The target is a DUF4936 domain-containing protein from Betaproteobacteria.

Target sequence: MPCSYYIYYRVDLATAAASEARIRELLTAVLKTTGVRGRLMKKRNEPNLWMEVYENVANEAKFEWELAEAVEHLKVQELLLPGTPRHIECFQPQ

Starting nanobody, numbered sequentially like the target: QVQLQESGGGLVQAGGSLRLSCAASGRQFWQKRTGWFRQAPGKEREFVAAIEVGKGKTYDADSVKGRFAISRDNAKNTVYLQMNSLKPEDTAVYYCAALEIERGDGGEKLMFYWGQGTQVTVSS

Co-folded model of the target and the binder:
Amino acid sequence: MPCSYYIYYRVDLATAAASEARIRELLTAVLKTTGVRGRLMKKRNEPNLWMEVYENVANEAKFEWELAEAVEHLKVQELLLPGTPRHIECFQPQ
Amino acid sequence: QVQLQESGGGLVQAGGSLRLSCAASGRQFWQKRTGWFRQAPGKEREFVAAIEVGKGKTYDADSVKGRFAISRDNAKNTVYLQMNSLKPEDTAVYYCAALEIERGDGGEKLMFYWGQGTQVTVSS
Repeated sequence: MPCSYYIYYRVDLATAAASEARIRELLTAVLKTTGVRGRLMKKRNEPNLWMEVYENVANEAKFEWELAEAVEHLKVQELLLPGTPRHIECFQPQ
Repeated sequence: QVQLQESGGGLVQAGGSLRLSCAASGRQFWQKRTGWFRQAPGKEREFVAAIEVGKGKTYDADSVKGRFAISRDNAKNTVYLQMNSLKPEDTAVYYCAALEIERGDGGEKLMFYWGQGTQVTVSS
């Protein structure tokens, strides 16, 4: 049963353009290794809150593994507003 | 942190079988999944199989489906990969890997850990 991933975090607006570029590299890397095309969304009226959306993931174990490796390789944690987390939520269709 | 140690690799004839083991040691922590990846020379690393903590749901790559079986011994904190009907294209370094959810003040975070790898060579 496929799962959709919603991954959200806060970024430092002072470096938002560079951060967006690196997140788009992340989306590209994940697509290459998993075949899952992600999207980057930003919360309306809260521009430092970003969400990556990856829908209908068939092999959760492979996806989570490849995502975690790409996050480490691209140093995505360095983009976050200091002291704030990268949240990961997984939802199944009903 | 978790340390992962693979064993059981070696040389085997095509059509043969081999069983890999991955023992976890170090600080006890909550694991989400443990599994195996492999990498042949000059190729990208590929997912092989994984097993969830708890109910033991398994995942496997299409290329090994029906030939490899993953299992876990919770008492020994060890994960096994039974590899049957081996083919020369299964030749690779096999890495044990663990996926953990770390929960802290700021929420949840997926972390992963790699073993050092064990060589599997399948001759024709």

All structures here are computed models, and the binding outcomes drawn from them are predictions rather than measurements.

## Design 1

Following R33K+Y59P+L110Y+F112V, the binder is predicted to bind about as well as before. Neither version settles into a reliable pose, so there are no contacts to compare. The starting sequence remains the working design.

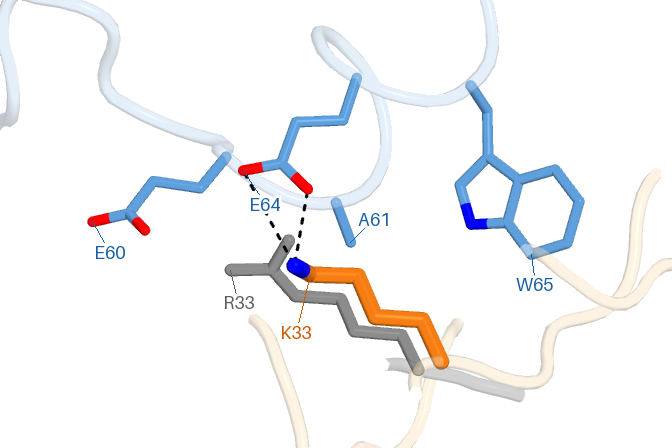
R33K beside target E60, A61, E64 and W65, with the old side chain gray, the new one orange and target residues blue. In every panel, a dashed line is a polar contact in that particular model; the discussion ignores those that don't recur across predictions.

## Design 2

F112Y+Y113L leaves predicted binding roughly as it is. These CDR3 replacements keep an aromatic ring at 112, and the pose remains uncertain. Neither is kept.

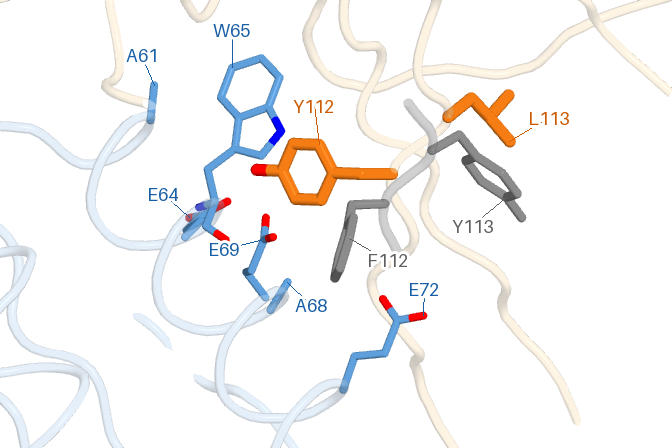
F112Y+Y113L near target A61, E64, W65, A68, E69 and E72.

## Design 3

Following F112A, the modeled complex shows greatly improved binding. A credible pose emerges, with the alanine just brushing target W65, A68 and E69. Since it makes so little contact, the gain probably comes from removing a ring too bulky for this helix face. This becomes the working design.

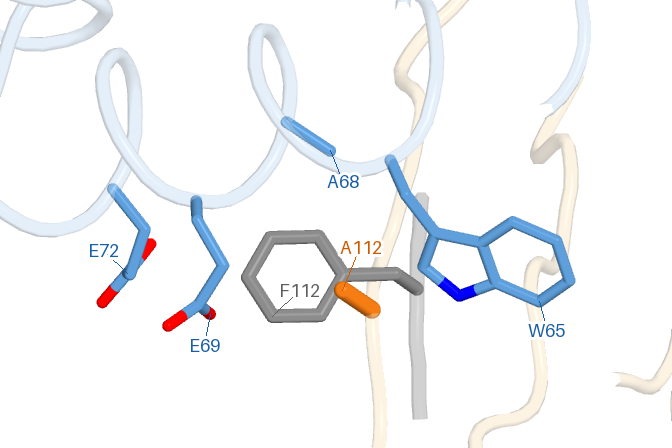
F112A with target W65, A68, E69 and E72.

## Design 4

Consider K32R+R33E. Relative to the working design, predicted affinity is lowered. Binder position 32 keeps its salt bridge to target E64, but position 33 loses its bridges to target E60 and E64 and now places a negative charge beside E64. Repulsion is the likely cost, and the pair is dropped.

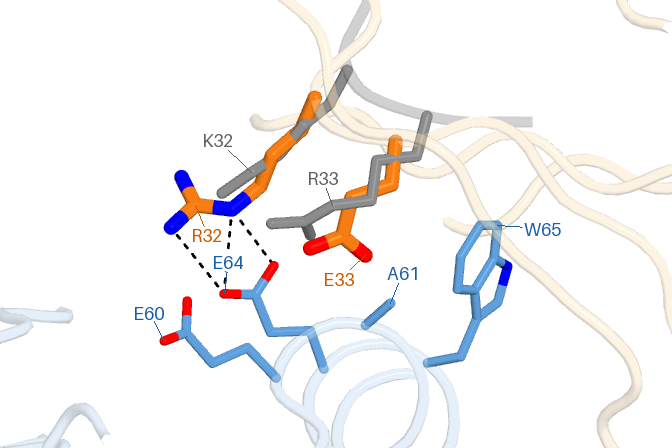
K32R+R33E with target E60, A61, E64 and W65.

## Design 5

R33Y+A112P far outperforms the working design in predicted binding. The tyrosine gives up arginine's salt bridges but lies against target A61, E64 and W65 and hydrogen-bonds to E64. The proline nestles against target A68, E69 and E72, where alanine made only glancing contact. Either improved fit could explain the gain, and both are carried forward.

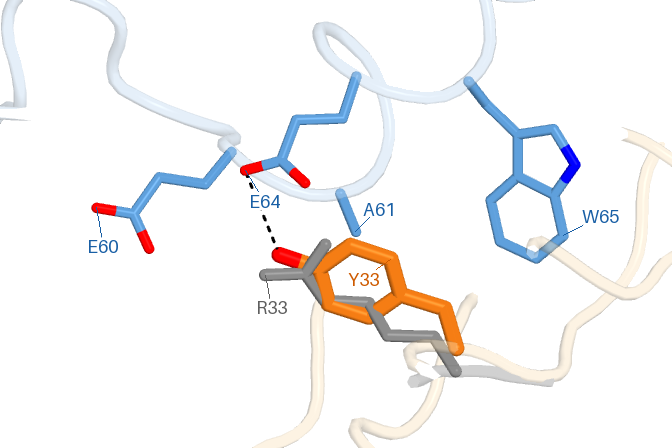
R33Y with target E60, A61, E64 and W65.

## Design 6

Following A97I+L99T+G106D+P112K, the binder is expected to bind more weakly. The lysine forms salt bridges with target E69 and E72, while the other replaced positions keep their partners. However, binder Y33 and A50 lose their packing against target W65. New charge pairs apparently fail to offset that disturbance, and the set is discarded.

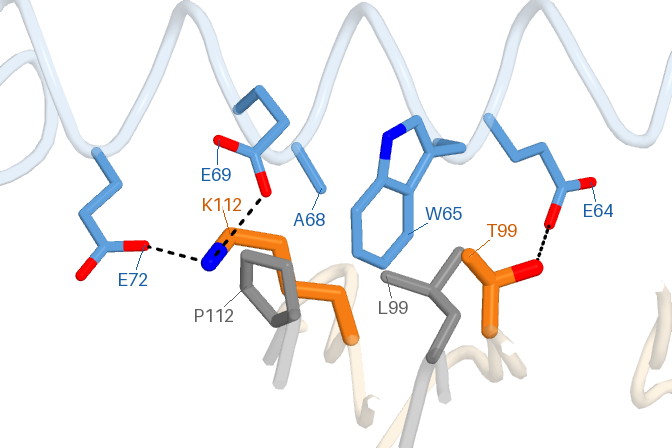
P112K+L99T with target E64, W65, A68, E69 and E72.

## Design 7

T34Q+D105G+K109R+M111I strengthens predicted binding. The arginine bridges to target E72, which lysine only grazed; the other new residues make little or no contact. Binder G106 gains a hydrogen bond to target H87, and binder E108 gains bonds to the backbone of target R86 and I88. Better seating of CDR3 along this strand may contribute, and all four replacements join the working design.

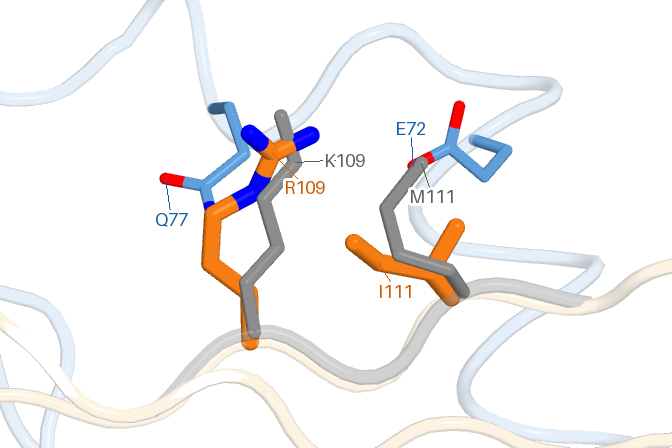
K109R+M111I with target E72 and Q77.

## Design 8

Following Y33D+L110K, the modeled complex shows severely impaired binding. The aspartate loses tyrosine's hydrogen bond and much of its packing, and brings like charge near target E64. The lysine trades leucine's packing for a salt bridge to E64, while the bridges from binder K32 to target E64 and binder K57 to target E60 disappear. Both replacements plausibly hurt, and neither stays.

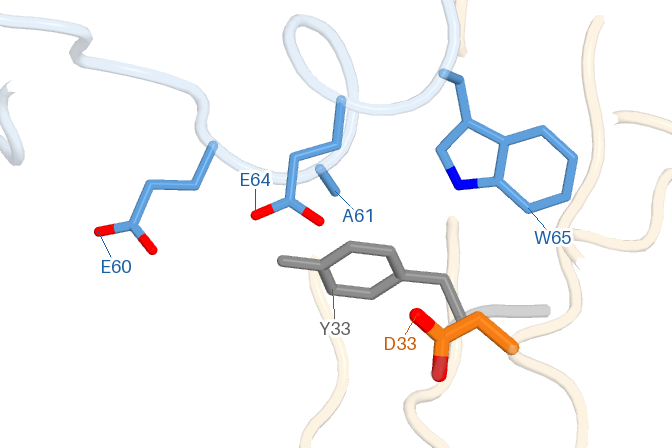
Y33D with target E60, A61, E64 and W65.

## Design 9

Consider Y59D+L99I+G105Y+E108D. Predicted affinity falls far below that of the working design. Binder Y59 lay across target N59, E60 and A61 and hydrogen-bonded to E60; aspartate reaches only N59. The isoleucine loses contact with target E64, and the shorter acid at 108 loses the hydrogen bonds to the target strand. The cost cannot be assigned to any one loss, and the set is dropped.

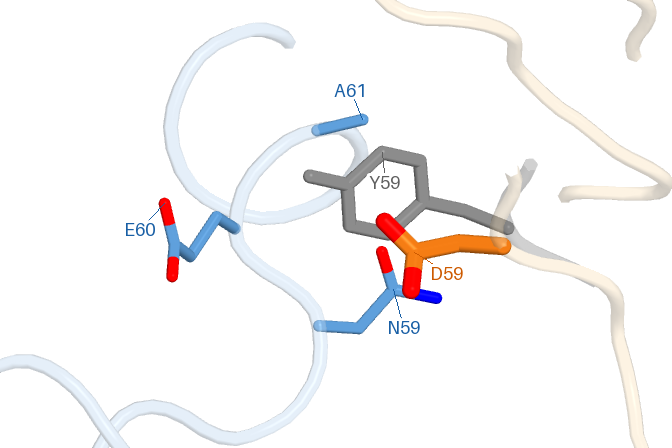
Y59D with target N59, E60 and A61.

## Design 10

K57Y+R109D underperforms the working design in predicted binding. The salt bridges to target E60 and E72 both vanish: the tyrosine finds no stable partner, and the aspartate hydrogen-bonds to target Q77 instead. Removing positive charge probably suits this acidic surface poorly, so the working design stands.

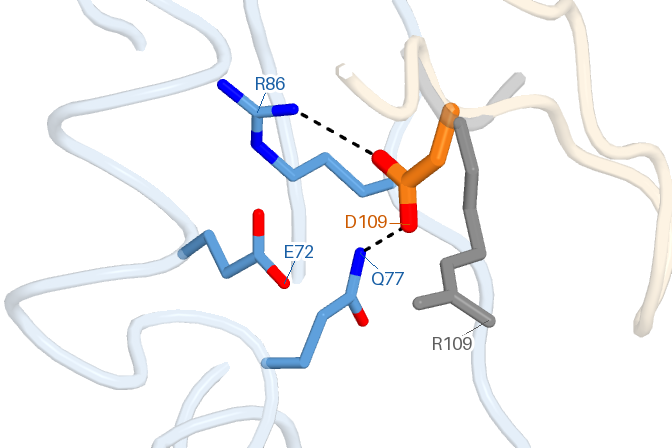
R109D with target E72, Q77 and R86.

## Design 11

Following F29D+E52L+G54S+E108P, the binder is predicted to bind about as strongly as before. Binder positions 29, 52 and 54 have no lasting target contact in either version. Proline, which lacks a backbone NH, gives up glutamate's hydrogen bonds to target R86 and I88. The contacts do not explain why this costs so little. The working design is unchanged.

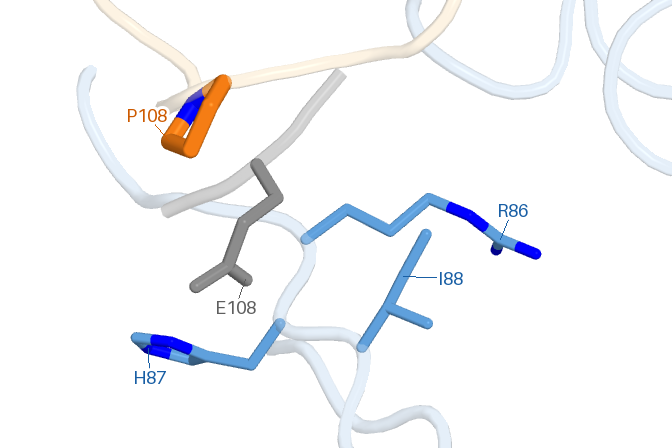
E108P with target R86, H87 and I88.

## Design 12

Y33D+G107S weakens predicted binding. The serine gains contact with target P85 and a hydrogen bond to the backbone of target R86. The aspartate again sits close to target E64, and binder K57 and Y59 lose their polar links to target E60. An acid at 33 looks like the recurring liability, and the pair is set aside.

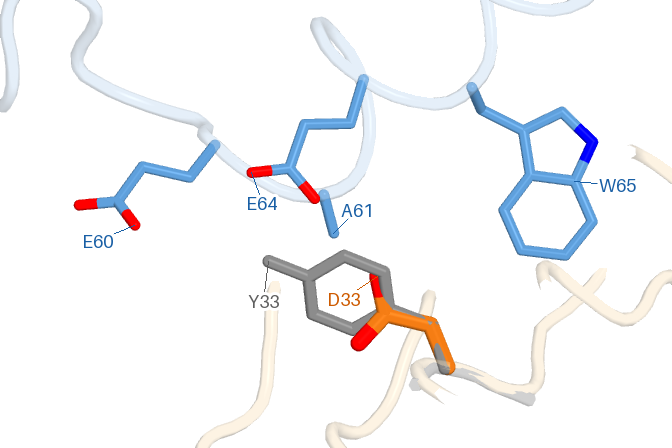
Y33D with target E60, A61, E64 and W65.

## Design 13

Following W30T+G106H, the modeled complex shows improved binding. Binder position 30 stays clear of the target. At 106, glycine's hydrogen bond to target H87 gives way to backbone pairing with target R86. Binder E108 now bonds to H87, and the backbone of binder A98 bonds to target W65. The gain may reflect a better loop conformation, and both replacements are kept.

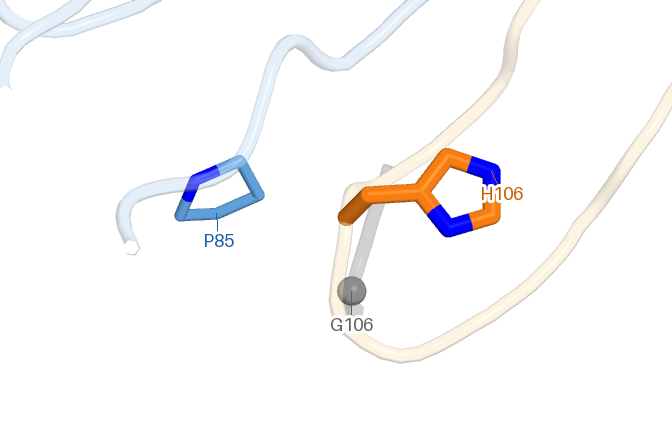
G106H near target P85, with the old binder laid onto the new pose.

## Design 14

Consider Y33M+Y59V+G107V+R109V. Against the working design, predicted affinity is sharply lowered. Methionine retains packing with target A61 and W65 but loses E64, and valine at 59 merely skims target N59. Valine at 107 gains contact with target P85, while 109, by now only grazing target Q77, changes little. Losing the rings and hydroxyls of both tyrosines is a likely cause. None is retained.

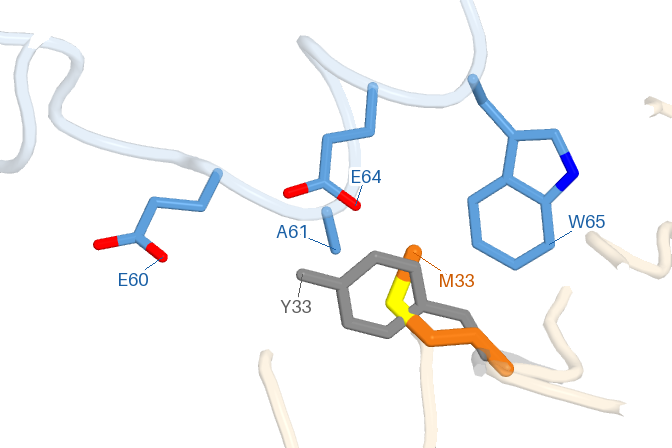
Y33M with target E60, A61, E64 and W65.

## Design 15

G105N+L110K falls short of the working design in predicted binding. Position 105 remains peripheral. Leucine at 110 rested against target E64 and I88, whereas lysine makes only faint contacts and this time no salt bridge. The site seems to prefer a nonpolar side chain despite the nearby acid, and the pair is dropped.

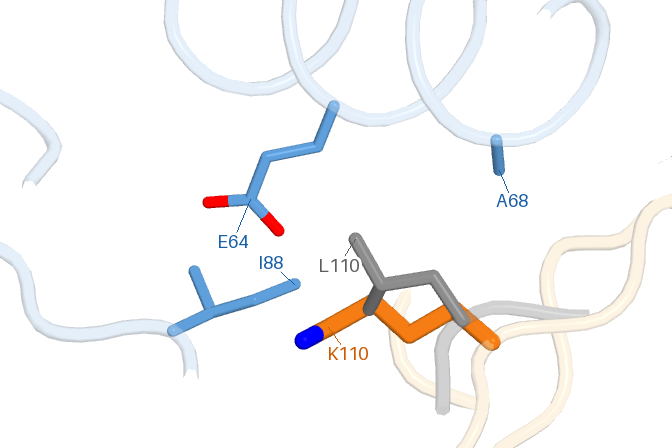
L110K with target E64, A68 and I88.

## Design 16

Following H106G+G107S+E108R+L110R, the binder is expected to bind more weakly. Arginine at 110 bridges to target E64 and keeps contact with target I88, but positions 106 and 108 lose their hydrogen bonds to the target strand. Binder Y33 and K57 also lose their polar links to the target helix. The new bridge appears not to repay these losses, so the working design stands.

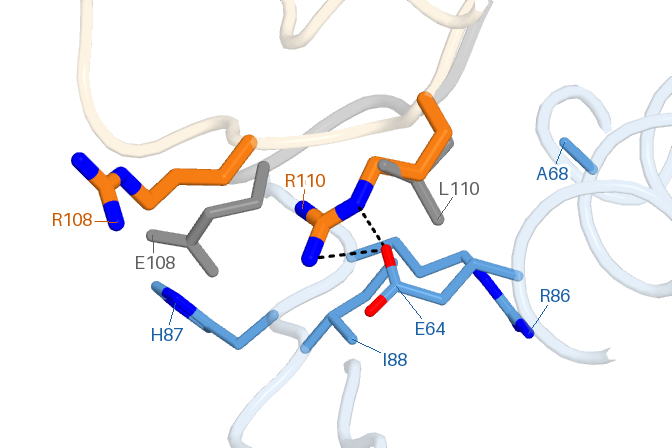
L110R+E108R with target E64, A68, R86, H87 and I88.

## Design 17

L99Y+G107F greatly weakens predicted binding. The tyrosine adds contact with target A68 and a hydrogen bond to the backbone of target E64, and the phenylalanine reaches target I88. Yet binder F47 and A50 lose their packing against target W65, suggesting that the added bulk displaces the binder. Neither replacement is kept.

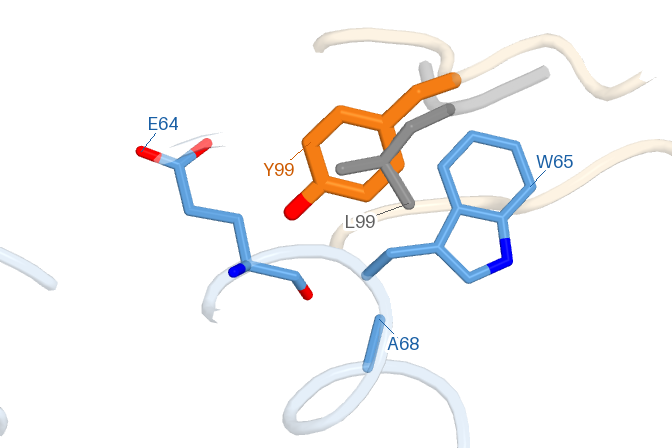
L99Y with target E64, W65 and A68.

## What the target wants

The best design overall is design 13, predicted to bind far better than the start and modeled with a confident interface. It carries W30T+R33Y+T34Q+D105G+G106H+K109R+M111I+F112P.

Final sequence: QVQLQESGGGLVQAGGSLRLSCAASGRQFTQKYQGWFRQAPGKEREFVAAIEVGKGKTYDADSVKGRFAISRDNAKNTVYLQMNSLKPEDTAVYYCAALEIERGGHGERLIPYWGQGTQVTVSS

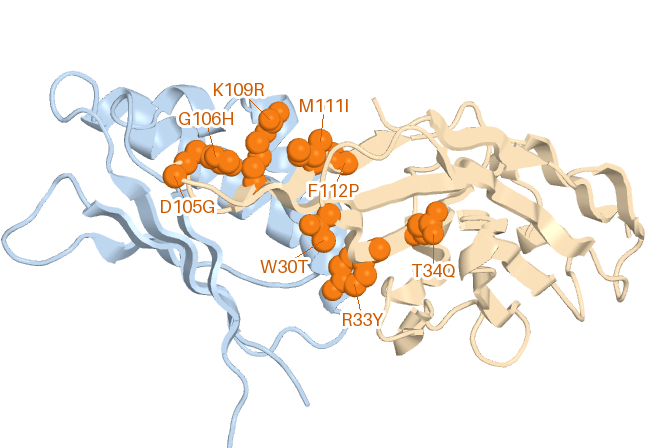
The final complex, with the target pale blue, the binder pale orange and side chains that differ from the start as orange spheres.

The predictions favor a close, largely nonpolar fit around target W65, supplied by binder Y33, F37, F47, A50, A97, L99 and W114. They favor compact proline at binder position 112, against target A68, and leucine at 110, against target E64 and I88. Of all the replacements, only F112A is tested alone, so the other preferences are inferred from combinations.

Around this core, the models favor binder tyrosines at 33 and 59, which both pack and hydrogen-bond, and binder lysines at 32 and 57, which pair with target E64 and E60. Binder framework E44 meets target K32. Binder H106 and E108 fasten CDR3 to the target strand from R86 to I88, although design 11 suggests that the bonds from 108 can be spared.

The predictions argue against an acid at binder position 33, an aromatic ring at 112, and added bulk that disturbs the packing around target W65. Acidic as this surface is, they also disfavor trading snug contacts at binder positions 110 and 112 for extra positive charge.